Nanobody design against Vibrio flavodoxin

Target, flavodoxin from Vibrio (possibly a single domain): MHIESPLVASKNQWLHDQVECEFPTKESLEGLALYQRSLSERTLQPLSCSLEKSDDELEHFLVDFHRLTILFSILQSKRWASEAERALIVEFLTQIILAPEHALYVSFSAGEPVGAAMLTYGDDQLLVSDVIYRDKTKLEEIEKYVAELVATVQKESPAPTSILLEA

Starting binder, a nanobody (VHH) of 121 residues: QVQLVESGGGMVQPGGSLRLSCAASGFTFRVLIMSWVRRAPGKGPEWVSYIDGETGDTDYADSVKGRFTISRDNAKNTLYLQMNSLKPEDTALYYCARLVEDEDDKFKLIWGQGTQVTVSS

Computed backbone of the complex, before any changes:
Amino acid sequence: MHIESPLVASKNQWLHDQVECEFPTKESLEGLALYQRSLSERTLQPLSCSLEKSDDELEHFLVDFHRLTILFSILQSKRWASEAERALIVEFLTQIILAPEHALYVSFSAGEPVGAAMLTYGDDQLLVSDVIYRDKTKLEEIEKYVAELVATVQKESPAPTSILLEA
Amino acid sequence: QVQLVESGGGMVQPGGSLRLSCAASGFTFRVLIMSWVRRAPGKGPEWVSYIDGETGDTDYADSVKGRFTISRDNAKNTLYLQMNSLKPEDTALYYCARLVEDEDDKFKLIWGQGTQVTVSS
């Protein structure tokens, strides 16, 4: 069954708007195009793991100032294989103007950046997308990281009634 | 050997002031961010303020704007946080932290041990 959410469209439109300016760079537009092509390979499912904190080694940081977008962007670029593609993704994602509705997180282990994700907030839903965690590609491992992240950062917000993962 | 050592924490009444210091030694890496991060009881880390290592630009979390001032003394390799009009909500362990890029072009977040700030009547 194909699951849909308006939060996916909201997140994708928001990212598109980050490079729609009067004088976008060629590289940021090419990065956006690469990102958009990757969307067809992604799936949306409910988060199936427990929201228990399970790894005391991870520290999760909200990207709350622009300079940290470079770190988020470098982690995200690991989804692409070639150095040329990675550079375009970094150019694109560093155009992000931070907004509370699309919270960016970077996760550290012993001072080393190892993970990143985006949390998009709706009324009763939370979308977790753009997940990178070390070199893990299996859904089970990604779900464990996401569950740990959400359990850690949602303590101060009203709990969503559903959590969706775009992987 | 890279070290960050914080000092200046303590107990203070609401409305009081404290000045935190962070002495840095052993740094040979490119410094992207010099910052103060706090961890309140039961909460995750929160960036309080930063100085961009390349531009010198500063910024603050909304919760501390107008009350806290970040500054640095490059000759002493020391970072400061002047905290005025302190509130009980400011109670936390305060760390200085640097985001650096090492000689292998890898980013690293380097922490001090932290200094406790307690605001209570």

Residues are numbered sequentially along each chain, not by an antibody scheme. The target site is largely hydrophobic, with F61 and F108 on strands, F65 in a loop, and L68, L71 and I74 on a helical stretch that also carries the positively charged R67.

In the starting binder, framework residues P45, W47 and W111 gather around target F61, while I33 in CDR1 and Y50 in CDR2 meet target F65. Binder D52 and E54, also in CDR2, form salt bridges with target R67. From CDR3, L99 and F107 lie against the helix and L109 against the strands. All structures and effects described here are computed, with each model assessed at its interface, and none is measured.

1. I33→M + E54→L + L99→G is predicted to impair binding severely. In the starting design, I33 rests on target F65 and R67, E54 pairs with that arginine, and L99 covers target L71. The candidate cannot be placed reliably on the target, so its contacts are unknown. Removing both a charge partner and a hydrophobic side chain is a plausible cause. The starting sequence remains the working design.

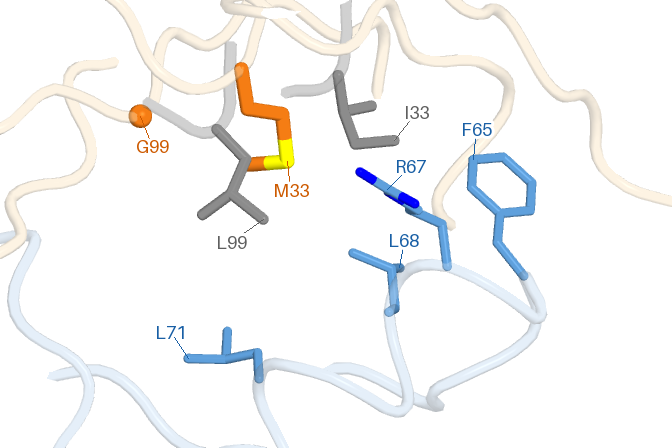
Binder I33→M and L99→G near target F65, R67, L68 and L71, with old side chains in gray, new ones in orange and target residues in blue. These views use one predicted model apiece and draw its polar contacts as dashes; some don't hold up in repeat predictions, and the text doesn't count them.

2. T58→I + F107→W is predicted to improve binding. Binder F107 touches target L71 and I74, and the larger tryptophan keeps both while reaching R67 and I70. Position 58 in CDR2 makes no lasting contact in either form. Broader coverage of the helix is the likely explanation, although the mutations are not tested separately. Both enter the working design.

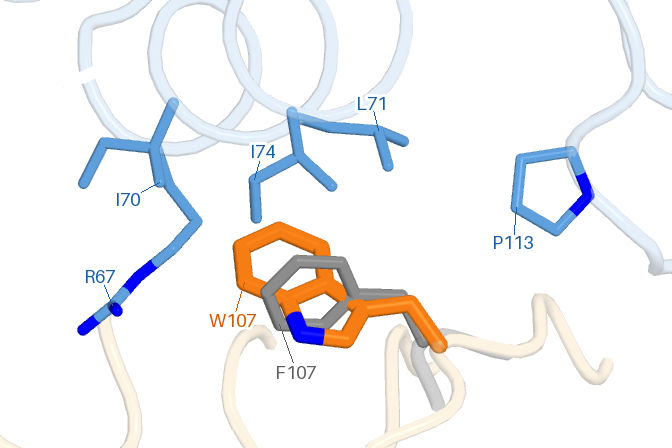
Binder F107→W with target R67, I70, L71, I74 and P113.

3. With L32→Y + Y50→I + W107→A, binding is predicted to be greatly impaired. Binder L32 leans on target R67 in the working design, but the tyrosine finds no steady partner. Alanine gives up the tryptophan's hold on the helix, while I50 still meets target F65. The binder also shifts, losing its I33 contacts and E54 salt bridge, so the damage extends beyond the mutated positions.

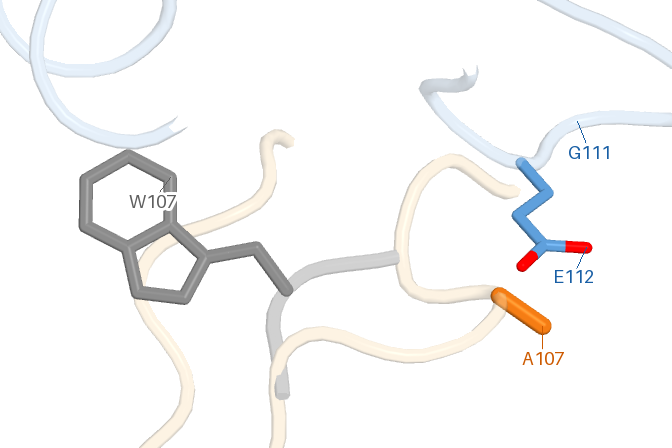
Binder W107→A near target G111 and E112, with the old binder superimposed on the new pose.

4. K108→N + L109→V is predicted to impair binding sharply. Binder K108 only grazes target G111, whereas L109 sits against target F61, F108 and G111 and shares a backbone hydrogen bond with that glycine. No dependable model of the new complex emerges. Valine, shorter and branched next to the backbone, may fill this space poorly, though the lysine change could also matter.

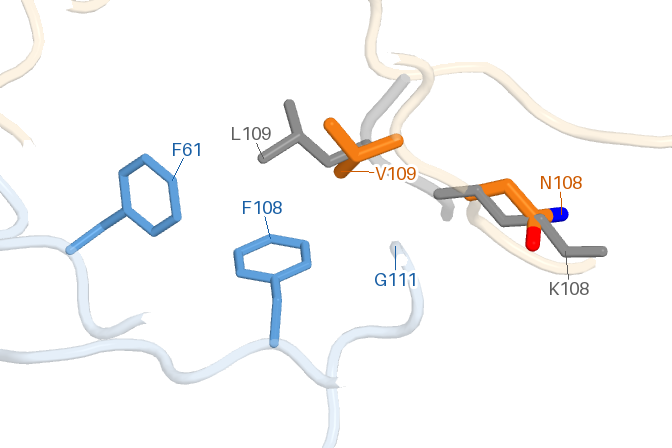
Binder L109→V and K108→N beside target F61, F108 and G111.

5. For M34→L + W107→L, the prediction is a large impairment of binding. Binder position 34 stays out of the interface, and L107 retains only target I74 among the tryptophan's partners. Binder L32 loses target R67, and I33 loses target F65. New packing by binder Y50, D52 and D59 does not compensate, suggesting that the helix needs a broad side chain as well as a hydrophobic one.

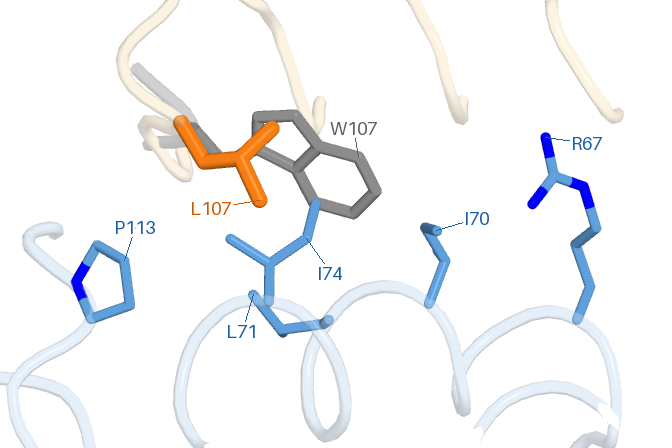
Binder W107→L with target R67, I70, L71, I74 and P113.

6. I33→L + M34→L leaves predicted binding essentially unchanged. Binder L33 touches target F65 and R67 just as its isomer does, and position 34 again has no steady contact. Since M34→L is tolerated here, W107→L becomes the likelier cause of the previous loss. The working design stays as it is.

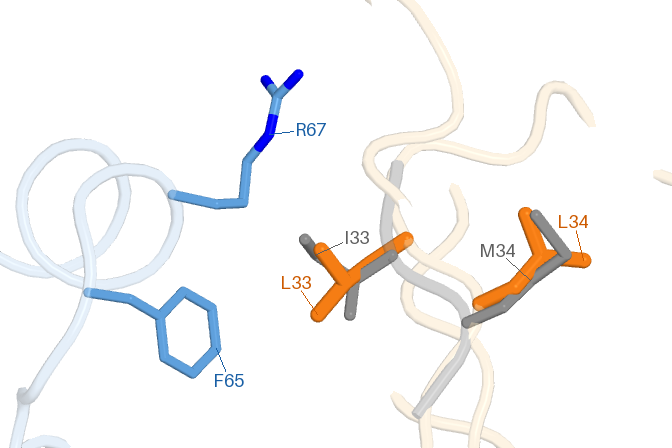
Binder I33→L and M34→L with target F65 and R67.

7. G53→L + E54→D is predicted to improve binding. Aspartate keeps the salt bridge to target R67 with a shorter side chain, and binder position 53 has no stable contact before or after. Binder L99 gains a contact with the arginine as L32 loses its own. These contacts do not clearly explain the gain, though a less flexible CDR2 might. Both mutations are carried forward.

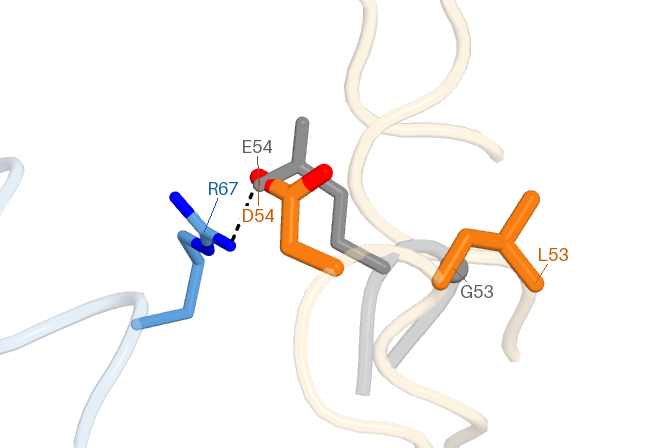
Binder E54→D and G53→L with target R67.

8. V31→I + M34→L + Y50→W gives a predicted improvement in binding. Of these binder positions, only 50 steadily touches the target, lying on F65 as either tyrosine or tryptophan. Binder L32 also regains target R67. The wider ring may cover the phenylalanine better, but indirect effects from CDR1 cannot be excluded. All three mutations join the working design.

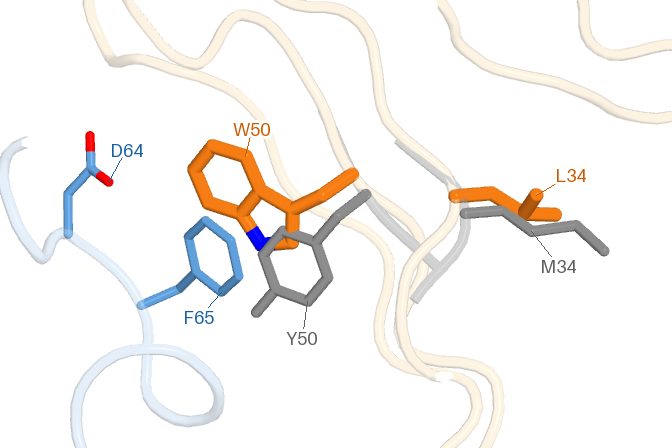
Binder Y50→W and M34→L with target D64 and F65.

9. I33→D + W107→L + L109→N is predicted to impair binding heavily. The replaced residues cover target F65, the helix and the F61/F108 pair, and without them the binder's placement is uncertain. Aspartate and asparagine are costly to remove from water without polar partners, which probably adds to the effect of a smaller side chain at binder position 107.

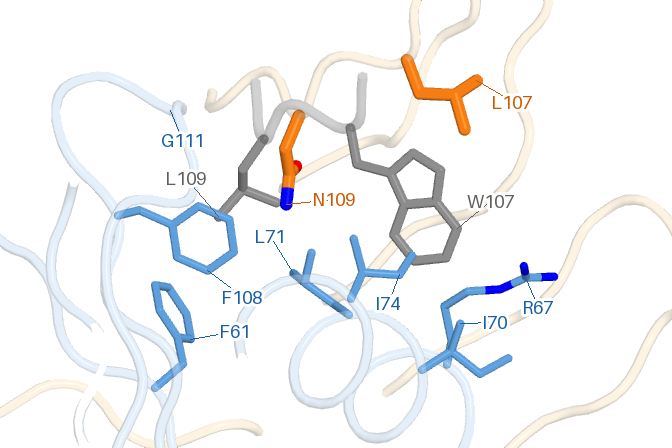
Binder W107→L and L109→N, overlaid on the earlier design's pose, with target F61, R67, I70, L71, I74, F108 and G111.

10. With K108→N + L109→W, predicted binding is strongly impaired. In the working design, K108 brushes target G111 and P113, and L109 fits against target F61 and F108. The candidate has no trustworthy bound arrangement. Tryptophan may be too bulky where valine is too short, but this candidate and candidate 4 share K108→N, so the losses cannot be assigned to position 109 alone.

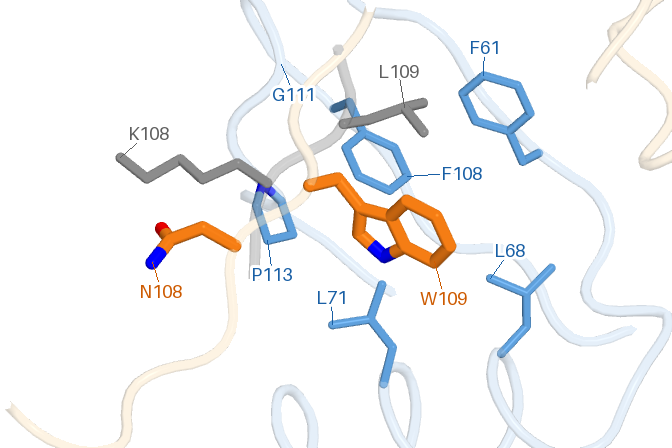
Binder L109→W and K108→N with target F61, L68, L71, F108, G111 and P113.

11. I33→Y + D54→Q + L99→Q is predicted to impair binding severely. All the replaced residues contact target R67, and binder I33 also meets target F65. The new complex is too uncertain to read. Glutamine lacks both aspartate's charge and leucine's nonpolar tip, while tyrosine adds bulk, so the arginine's surroundings are probably disrupted.

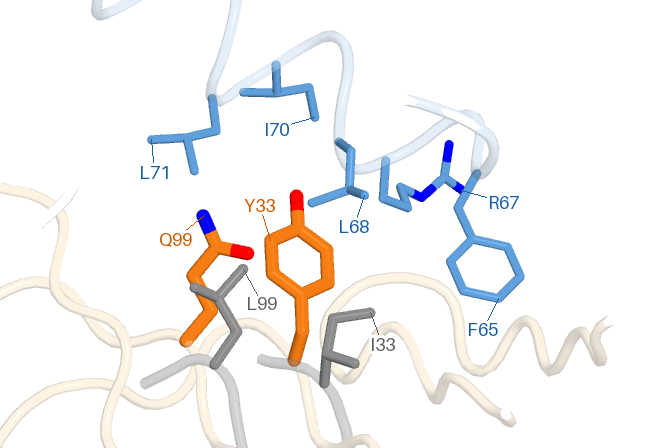
Binder I33→Y and L99→Q with target F65, R67, L68, I70 and L71.

12. For D52→Y + W107→R, a major impairment of binding is predicted. Binder D52 ordinarily bridges to target R67, and W107 spans the helix beside it. The modelling settles on no reliable replacement for this arrangement. Removing an acid while bringing a positive charge toward the arginine and its hydrophobic neighbours is likely unfavorable.

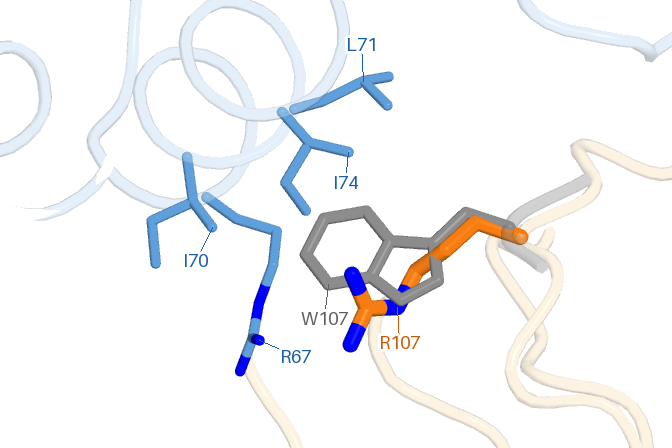
Binder W107→R, overlaid on the earlier design's pose, with target R67, I70, L71 and I74.

13. W107→L + L109→I is predicted to impair binding greatly. Binder L107 reaches only target L71. Binder I109 keeps target F108 and the backbone hydrogen bond to G111 but loses F61, as does binder framework residue V37. Both new side chains are hydrophobic, so the loss seems to reflect size and shape.

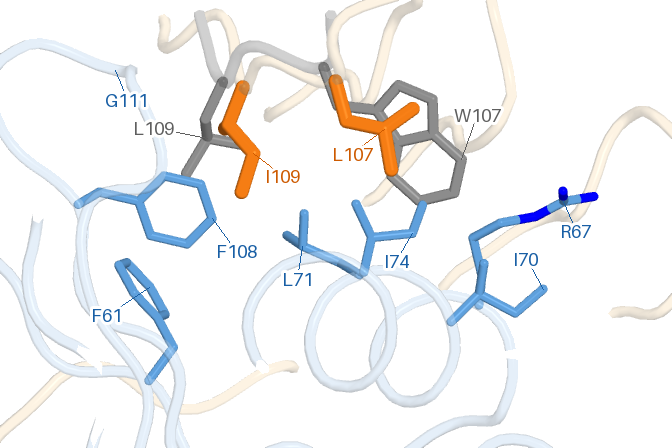
Binder W107→L and L109→I with target F61, R67, I70, L71, I74, F108 and G111.

14. W50→L + W107→E is predicted to impair binding, though less drastically. Binder L50 still meets target F65, but E107 merely skims target L71, I74, G111, E112 and P113. Among other rearrangements, binder I33 loses target F65 and L99 loses target R67, while binder W47 gains target F108. Reduced aromatic coverage probably contributes to the loss. The contacts do not explain why it is milder than in the candidates carrying L107.

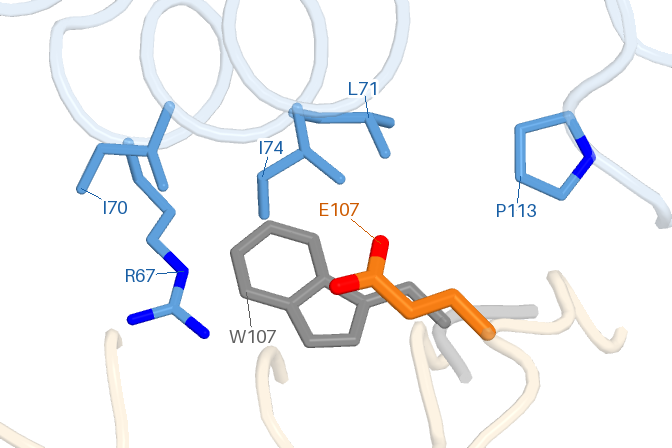
Binder W107→E with target R67, I70, L71, I74 and P113.

15. L32→V + W50→Q + L109→V is predicted to impair binding sharply. The original side chains rest on target R67, F65 and the F61/F108 pair, respectively, and the candidate yields no credible docking. Each replacement is smaller, and glutamine is also polar, so packing probably thins across the site.

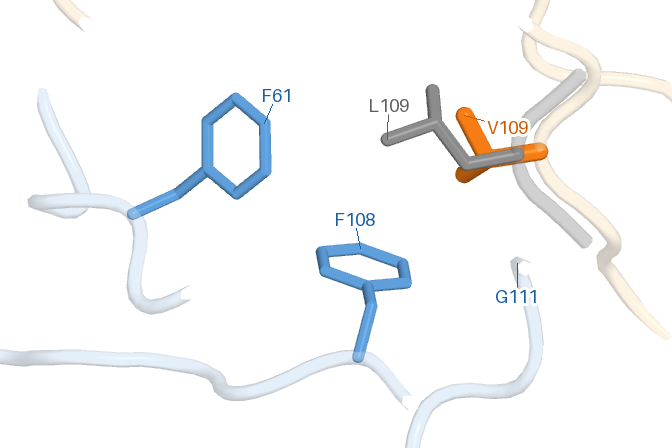
Binder L109→V, overlaid on the earlier design's pose, with target F61, F108 and G111.

The best design overall is candidate 8: QVQLVESGGGMVQPGGSLRLSCAASGFTFRILILSWVRRAPGKGPEWVSWIDLDTGDIDYADSVKGRFTISRDNAKNTLYLQMNSLKPEDTALYYCARLVEDEDDKWKLIWGQGTQVTVSS

It carries V31→I + M34→L + Y50→W + G53→L + E54→D + T58→I + F107→W. Its predicted binding is much better than that of the starting design, and its interface is modelled with confidence.

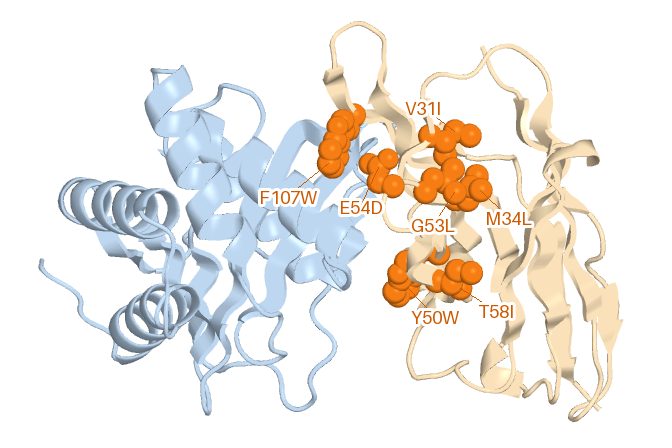
The whole final complex, with the target in pale blue, the binder in pale orange and side chains that differ from the start as orange spheres.

Against this target, the predictions favor a broad aromatic side chain at binder position 107, where tryptophan covers target R67, I70, L71 and I74. They also favor tryptophan at 50 and isoleucine or leucine at 33 against target F65. Around target R67, the preferred arrangement has aspartates at binder positions 52 and 54, supported by leucines at 32 and 99.

On the strands, the favored models keep binder L109 against target F61 and F108, with its backbone bonded to target G111. Binder framework residues V37, P45, W47 and W111 surround target F61, and binder R39 pairs with target E59, although no candidate tests these positions.

The predictions argue against smaller or charged residues at binder position 107, removing the acids near target R67, replacing L109, and placing polar groups on the hydrophobic patches. Because every candidate combines mutations, these preferences for single positions remain inferences.